The target is ribosome modulation factor from Gammaproteobacteria.

Target sequence: MKRQKRDQTERAFVKGYQAGIEGRSKSLCPHESGLARQQWLNGWRESRMDQWDGYSRLAQVQKITNLHPMSMSG

Starting antibody Fv, with heavy and light chains each numbered sequentially: VH: EVQLQQSGAELVRAGSSVKMSCKASGYTFTNYYMNWVKQRPGQGLEWIGYIRPESGKTKYNEKFKGKTTLTVDKSSSTAYMQLRSLTSEDSAVYFCARTGFTPSVDIGTYWGQGTTLTVSS VL: DISMTQGTSSLSARLGDRVTISCRASQDIDGELNWYQQKPDGTVSLLIYYADNLASGVPSRFSGSGSGTDYSLTISTLEQEDIATYFCQQLYTPYRTFGGGTKLEIK

A model of the two together, with the target as the first chain:
Amino acid sequence: MKRQKRDQTERAFVKGYQAGIEGRSKSLCPHESGLARQQWLNGWRESRMDQWDGYSRLAQVQKITNLHPMSMSG
Amino acid sequence: EVQLQQSGAELVRAGSSVKMSCKASGYTFTNYYMNWVKQRPGQGLEWIGYIRPESGKTKYNEKFKGKTTLTVDKSSSTAYMQLRSLTSEDSAVYFCARTGFTPSVDIGTYWGQGTTLTVSS
Amino acid sequence: DISMTQGTSSLSARLGDRVTISCRASQDIDGELNWYQQKPDGTVSLLIYYADNLASGVPSRFSGSGSGTDYSLTISTLEQEDIATYFCQQLYTPYRTFGGGTKLEIK
Repeated sequence: MKRQKRDQTERAFVKGYQAGIEGRSKSLCPHESGLARQQWLNGWRESRMDQWDGYSRLAQVQKITNLHPMSMSG
Repeated sequence: EVQLQQSGAELVRAGSSVKMSCKASGYTFTNYYMNWVKQRPGQGLEWIGYIRPESGKTKYNEKFKGKTTLTVDKSSSTAYMQLRSLTSEDSAVYFCARTGFTPSVDIGTYWGQGTTLTVSS
Repeated sequence: DISMTQGTSSLSARLGDRVTISCRASQDIDGELNWYQQKPDGTVSLLIYYADNLASGVPSRFSGSGSGTDYSLTISTLEQEDIATYFCQQLYTPYRTFGGGTKLEIK
């Protein structure tokens, strides 16, 4: 059974990570507070750390695919 | 509980090298960066660098590049800092400090207790 | 790179006072700033992360504020155990720069 609350949190991290890949400002976070905001910002910050550590764009895309396999089957 | 246990005080001769350790427990070692920070007596905090444990990738403050080597042992969850060509300017307390927050919801920074290094001439 | 300035190196206040400690960055750091407390015995702990988030276990009398280049740490009601040196640190770049510290004393 899917857990809607966990799916929302995991999606927030992935969205934040993607925003970091794209070089977007953290001010574009759509969440004002709470766990979703924390996870989005965690993703955004980790993406920036990965870039500083020399991860390629391909490696970053692979990383979020491995963490949160995003299927269009639903 | 997150803990960072640093190795004991060191008294070493100028010109030699020293290697100190920071053993981590209470979390997944490879999910967080390990930073090292210097504090000379009566002075402020100075960032030395960090290491990413899962890959061994490092980033150094330019001031410490060439002085310092950061490494990890993933099997023992231990970070190491080696200082070479020691001088009296290297006498300080050295801290390890964990940063980072993925995949955890914990956004805290945790510090070791510090290792005192005294360099004698 | 980014320098961090704490304009006051030492600050005296009475028990119960509202105390504010300032930190200024040489450029906009987008709220990517932590505050640390170093007790007289040398132990360092996180107080505030990312400008305004209270770290776990930290008393609610501590708060952080600011944006852009200007940041503050506030103790609403000073207590004896708050005698310490307070450091800000920017996390906007990989070169994790600290401020010079502000030593807080009771007068």

All structures and outcomes here come from comparing computed models of the complex, and none is measured.

## Mutant 1

The edits are heavy lysine 59 to threonine and phenylalanine 101 to threonine. Lys59 hydrogen-bonds to the backbone of target Trp52, and Phe101 rests against target Asn42 and Arg45. The pair yields a binder predicted to grip about as firmly as the starting design, which remains the parent sequence, the best so far.

Thr59 bonds to target Asp53, while Thr101 makes little contact. Heavy Tyr33 switches its bond from target Asp53 to Glu46, which heavy Arg52 also reaches, perhaps offsetting the lost ring.

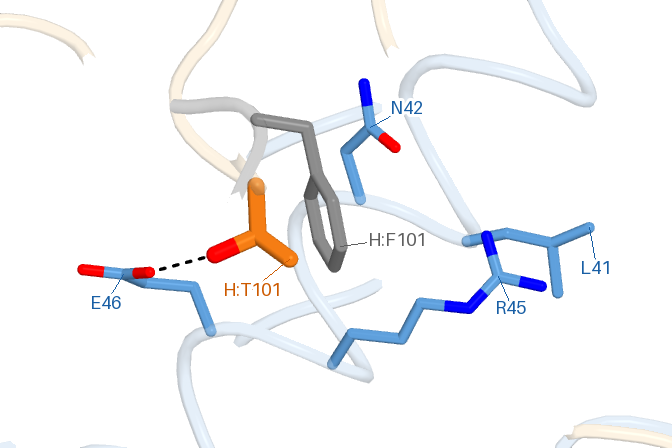
Heavy phenylalanine 101 (gray) to threonine (orange), with target Asn42, Arg45 and Glu46 (blue). Each close-up shows one of several predicted models, with close polar atoms joined by dashes; a bond that most other predictions lack is treated as absent in the text.

## Mutant 2

Heavy arginine 52 to isoleucine comes with light aspartate 30 to glutamate. Arg52 forms salt bridges with target Asp50 and Asp53 and contacts Tyr55; Asp30 meets target Lys26. After these edits, the binder shows roughly the same predicted affinity as the parent sequence, and neither is kept.

Ile52 loses the bridges, but Glu30 adds bonds to target Ser25 and Lys26, and heavy Lys57 bonds to the backbone of target Asp53. Gains may balance losses.

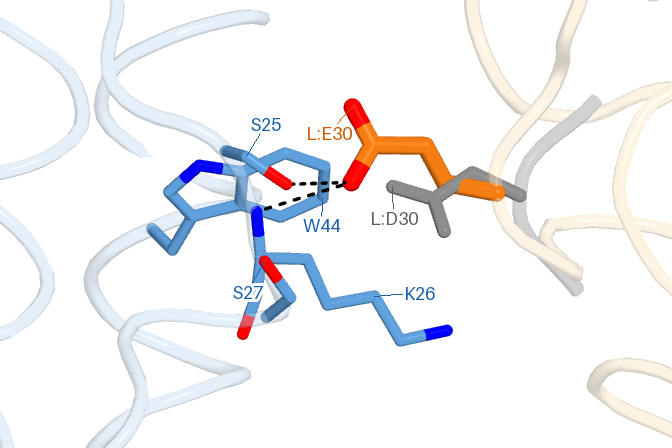
Light aspartate 30 to glutamate, with target Ser25 and Lys26.

## Mutant 3

This mutant changes heavy tyrosine 33 to tryptophan and light tyrosine 92 to threonine. Tyr33 touches target Met49 and hydrogen-bonds to Asp53; Tyr92 lies against target Arg48. Its modelled grip is far looser than before.

Trp33 keeps Met49 but makes no hydrogen bond, and Thr92 only grazes Arg48. Either loss could be responsible.

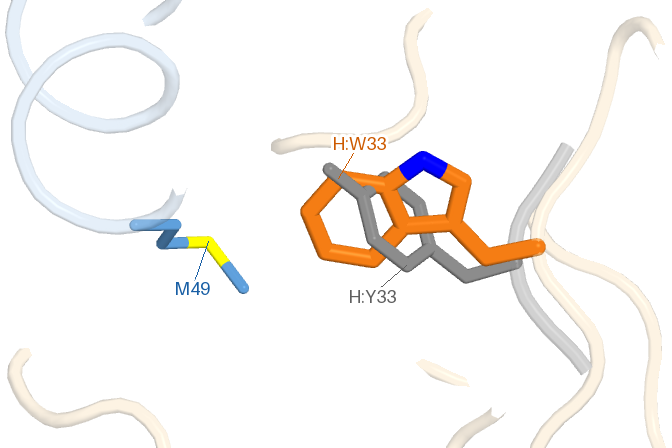
Heavy tyrosine 33 to tryptophan near target Met49, with the old binder overlaid on the new pose.

## Mutant 4

Heavy serine 55 to alanine and proline 103 to isoleucine alter residues with no stable target contact. Where these edits are made, predicted affinity climbs, and this mutant becomes the parent sequence.

Ala55 still makes no contact, while Ile103 settles against target Phe13. That hydrophobic pairing may outweigh a few contacts lost elsewhere, though neither edit is tested alone.

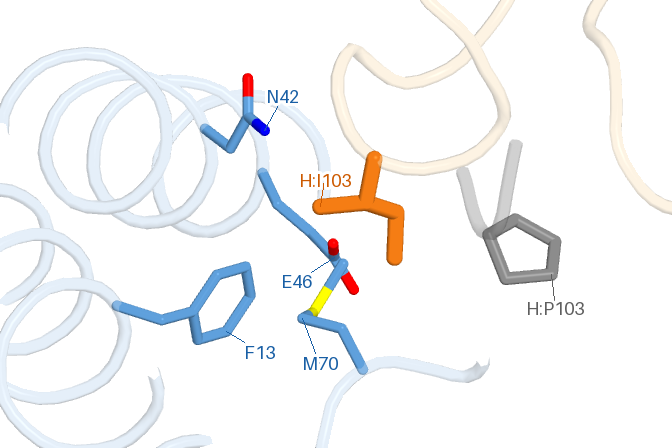
Heavy proline 103 to isoleucine near target Phe13, Asn42 and Glu46, with the old binder overlaid on the new pose.

## Mutant 5

Heavy tyrosine 50 to arginine replaces a hydrogen-bond partner of target Asp53. It yields a binder expected to grip far less firmly than the parent sequence.

Arg50 forms a salt bridge with Asp53, but heavy Arg52 no longer presses against that aspartate. A second arginine may crowd an already positive patch.

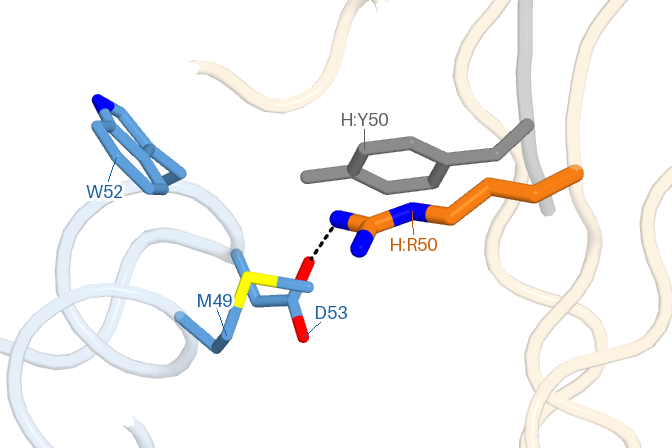
Heavy tyrosine 50 to arginine, with target Met49, Trp52 and Asp53.

## Mutant 6

The heavy edits are proline 53 to valine, threonine 102 to serine and isoleucine 107 to asparagine. Only Thr102 steadily touches the target, at Asn42. After these edits, the binder shows a predicted gain in affinity, and all three enter the parent sequence.

Ser102 and Asn107 brush target Asn42, Val53 makes no steady contact, and heavy Lys57 now leans on target Tyr55. Removing the proline may let that loop adjust, but the contributions cannot be separated.

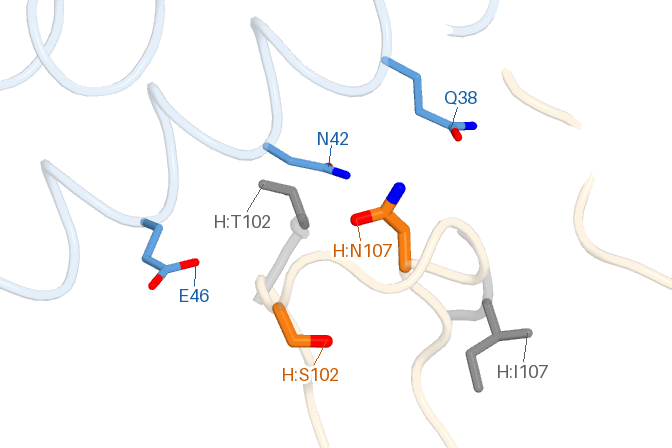
Heavy threonine 102 to serine and isoleucine 107 to asparagine near target Gln38, Asn42 and Glu46, with the old binder overlaid on the new pose.

## Mutant 7

Heavy tyrosine 33 to glutamate and serine 104 to isoleucine join light arginine 96 to proline. Tyr33 engages target Met49 and Asp53, Ser104 has no steady partner, and Arg96 skims target Met49 and Trp52. This mutant's predicted grip is far looser than before.

No reliable bound arrangement emerges. Glutamate may repel Asp53, or proline may distort its loop.

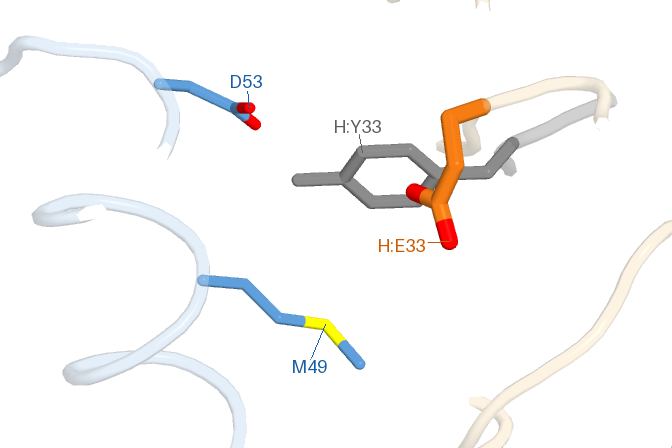
Heavy tyrosine 33 to glutamate, overlaid on the earlier pose with target Met49 and Asp53.

## Mutant 8

The edits are heavy tyrosine 50 to phenylalanine, heavy asparagine 107 to arginine and light proline 94 to isoleucine. Tyr50 bonds to target Asp53, Asn107 grazes target Gln38 and Asn42, and Pro94 sits against target Trp52. With these edits, computed affinity drops sharply.

The binder cannot be placed with confidence, so contacts offer no explanation. Phenylalanine's missing hydroxyl is one possible cause.

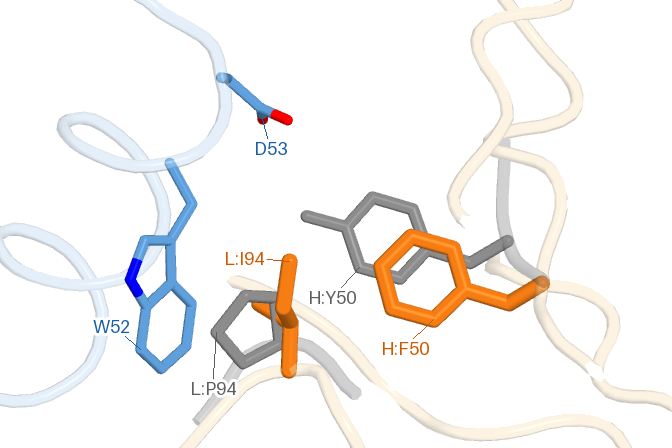
Heavy tyrosine 50 to phenylalanine and light proline 94 to isoleucine, with target Trp52 and Asp53.

## Mutant 9

Heavy arginine 52 to glutamine and lysine 59 to isoleucine accompany light tyrosine 50 to threonine. Arg52 bridges target Asp50 and Asp53, Lys59 bonds to target Trp52, and light Tyr50 touches target Arg45. The edits yield a binder predicted to grip far less firmly.

None of the replacements makes firm contact, and heavy Tyr33 and Tyr50 both lose their bonds to Asp53. New light-chain contacts apparently cannot replace this polar network.

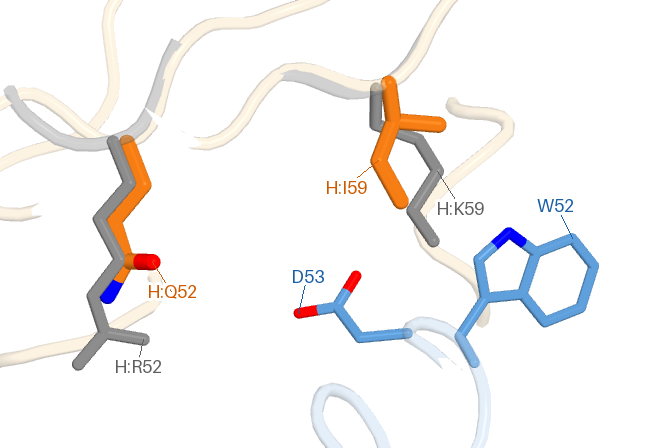
Heavy arginine 52 to glutamine and lysine 59 to isoleucine near target Trp52 and Asp53, with the old binder overlaid on the new pose.

## Mutant 10

The light edits are glycine 31 to aspartate, tyrosine 50 to phenylalanine and threonine 93 to isoleucine. Gly31 skims target Lys26, Tyr50 rests on target Arg45, and Thr93 skims target Trp52. Afterward, the binder shows a predicted loss in affinity relative to the parent sequence.

Those contacts persist, but light Asp30 loses hydrogen bonds to target Ser25 and the Lys26 backbone. Replacing the flexible glycine next door may disturb it.

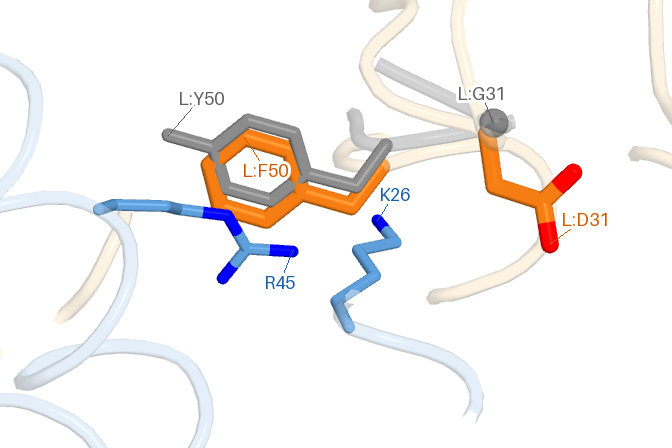
Light tyrosine 50 to phenylalanine and glycine 31 to aspartate, with target Lys26 and Arg45.

## Mutant 11

Heavy asparagine 31 to aspartate changes a residue with no lasting target contact. The modelled grip is about as tight as before, and the parent sequence stays.

Asp31 finds no partner either, so its charge is probably too remote to matter.

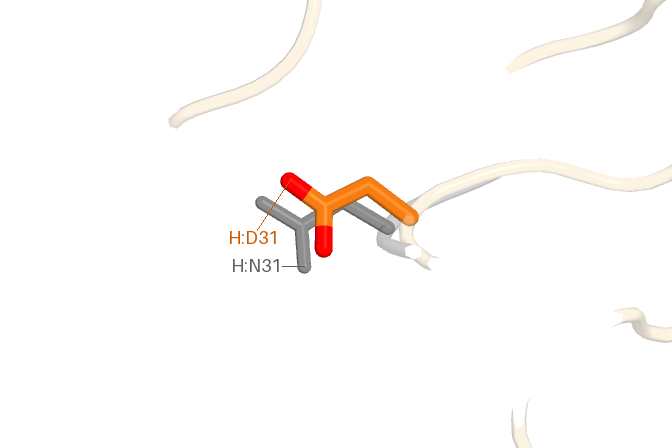
Heavy asparagine 31 to aspartate, with no target residue close enough to draw.

## Mutant 12

Heavy threonine 109 to valine also changes a residue with no lasting target contact. Where this edit is made, predicted affinity climbs, and Val109 joins the parent sequence.

Val109 stays off the target, but heavy Ser102 now bonds to target Asn42 and lies against Arg45, while light Glu32 loses its packing there. Swapping a hydroxyl for a methyl may act indirectly by repositioning the third heavy loop.

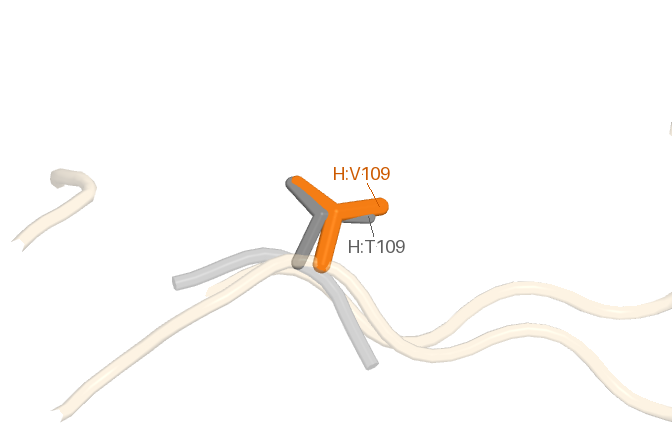
Heavy threonine 109 to valine, with no target residue close enough to draw.

## Mutant 13

Heavy phenylalanine 101 to isoleucine is paired with light proline 94 to aspartate. Phe101 now covers target Glu46 and Met49, and Pro94 meets target Trp52. The pair yields a binder expected to grip far less firmly.

Its placement is too uncertain to read contacts. Since mutant 1 tolerates losing Phe101, suspicion leans toward the charge placed beside Trp52.

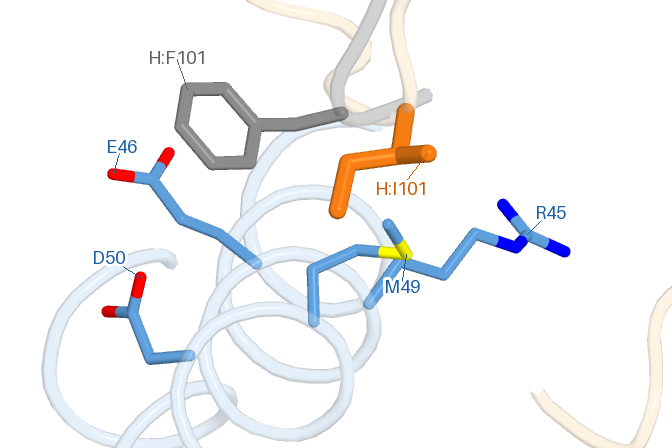
Heavy phenylalanine 101 to isoleucine, overlaid on the earlier pose with target Glu46 and Met49.

## Mutant 14

The edits are heavy lysine 57 to arginine, heavy valine 109 to glycine and light tyrosine 92 to aspartate. Lys57 touches target Asp53 and Tyr55, Val109 has no partner, and Tyr92 lies along target Arg48. After these edits, the binder shows a loss in computed affinity.

Arg57 adds bonds to the target backbone, and Asp92 trades packing for a salt bridge with Arg48, while heavy Phe101 leaves target Met49. Losing the tyrosine ring or loosening the loop with glycine may outweigh the new bonds.

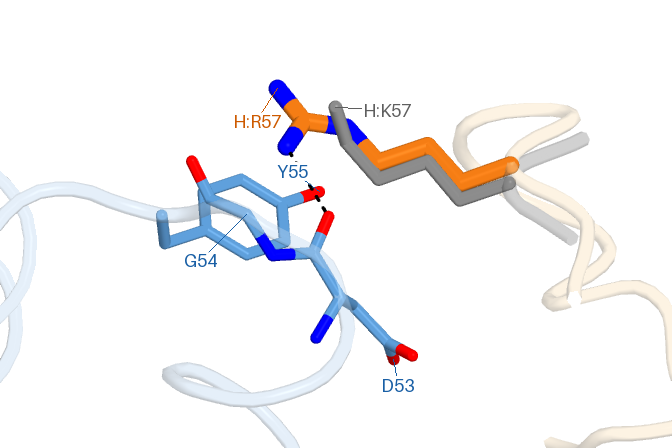
Heavy lysine 57 to arginine, with target Asp53, Gly54 and Tyr55.

## Mutant 15

Heavy lysine 59 to arginine and light tyrosine 92 to arginine replace partners of target Trp52 and Arg48, respectively. This mutant's predicted grip is looser than before.

Arg59 keeps the bond to the Trp52 backbone but loses the packing, and Arg92 puts a positive charge beside Arg48. Repulsion and poorer packing probably both contribute.

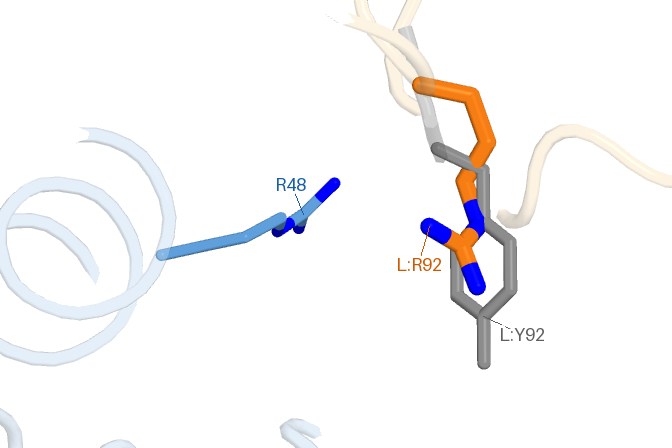
Light tyrosine 92 to arginine, with target Arg48.

## Mutant 16

Heavy arginine 52 to glutamine now comes alone. Arg52 bridges target Asp50 and Asp53 and touches Tyr55, though it sits near the target's positive Lys63. Where this edit is made, predicted affinity falls steeply.

Gln52 holds no steady contact, the binder shifts, and heavy Lys57 and Ser102 lose contacts too. The salt bridges likely anchor the pose. Isoleucine may be tolerated in mutant 2 because of its companion edit or its different parent sequence.

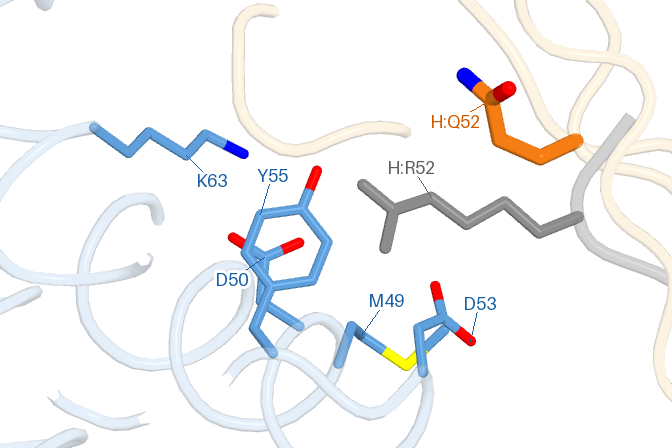
Heavy arginine 52 to glutamine, with target Asp50, Asp53, Tyr55 and Lys63.

## Mutant 17

Heavy tyrosine 33 to tryptophan returns with light arginine 96 to methionine. Tyr33 touches target Met49 and bonds to Asp53; Arg96 only grazes target Met49 and Trp52. The edits yield a binder predicted to grip far less firmly than the parent sequence.

The pose moves, Met96 makes no stable contact, and Trp33 keeps only Met49. Heavy Tyr50 and Arg52 also lose packing against Asp53. Together with mutant 3, this suggests that the larger ring fits poorly.

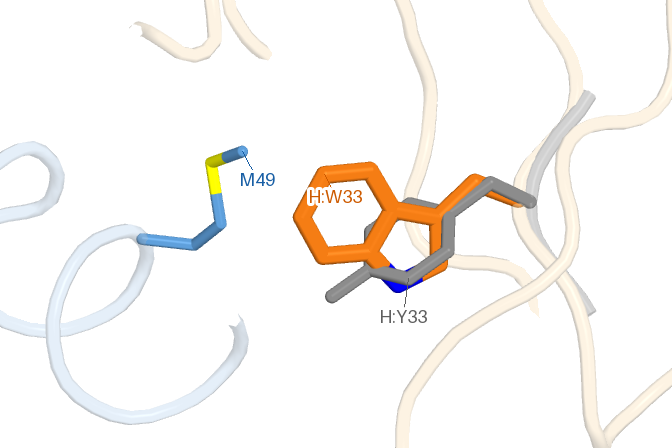
Heavy tyrosine 33 to tryptophan near target Met49, with the old binder overlaid on the new pose.

## What the predictions favor

The best design is mutant 12, predicted to bind far more tightly than the start, with a confidently modelled interface. It carries heavy Val53, Ala55, Ser102, Ile103, Asn107 and Val109.

Final sequence: VH: EVQLQQSGAELVRAGSSVKMSCKASGYTFTNYYMNWVKQRPGQGLEWIGYIRVEAGKTKYNEKFKGKTTLTVDKSSSTAYMQLRSLTSEDSAVYFCARTGFSISVDNGVYWGQGTTLTVSS VL: DISMTQGTSSLSARLGDRVTISCRASQDIDGELNWYQQKPDGTVSLLIYYADNLASGVPSRFSGSGSGTDYSLTISTLEQEDIATYFCQQLYTPYRTFGGGTKLEIK

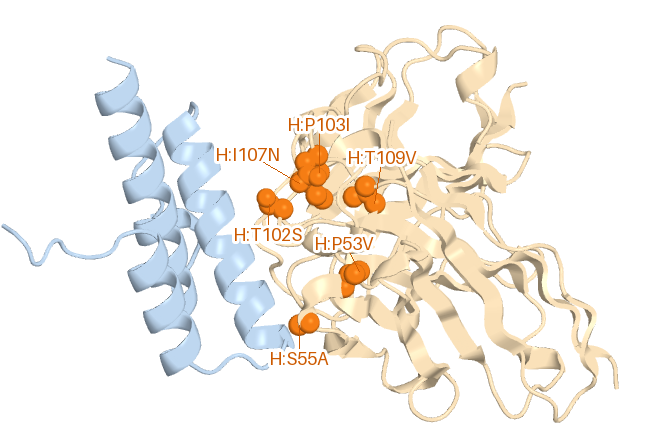
The final complex, with the target pale blue, the binder pale orange and side chains that differ from the start as orange spheres.

The predictions favor a binder that surrounds target Asp53, using tyrosines at heavy 33 and 50 that hydrogen-bond to it and cover target Met49, and an arginine at heavy 52 that also bridges target Asp50. Heavy Lys57 and Lys59 flank this core at target Tyr55 and Trp52, while heavy Phe101 and Ser102 reach along the helix toward target Asn42.

On the light chain, they favor acidic residues at 30 and 32 near target Lys26, tyrosines at 50 and 92 against target Arg45 and Arg48, and proline at 94 against target Trp52. These preferences are less certain, resting on modelled contacts and combined edits.

They disfavor a second arginine at heavy 50, glutamine at heavy 52, and combinations that replace heavy Tyr33, light Tyr92 or light Pro94. A new salt bridge is no guarantee of improvement. The predicted gains come from keeping the core intact and making uncharged edits around it, in the second and third heavy loops.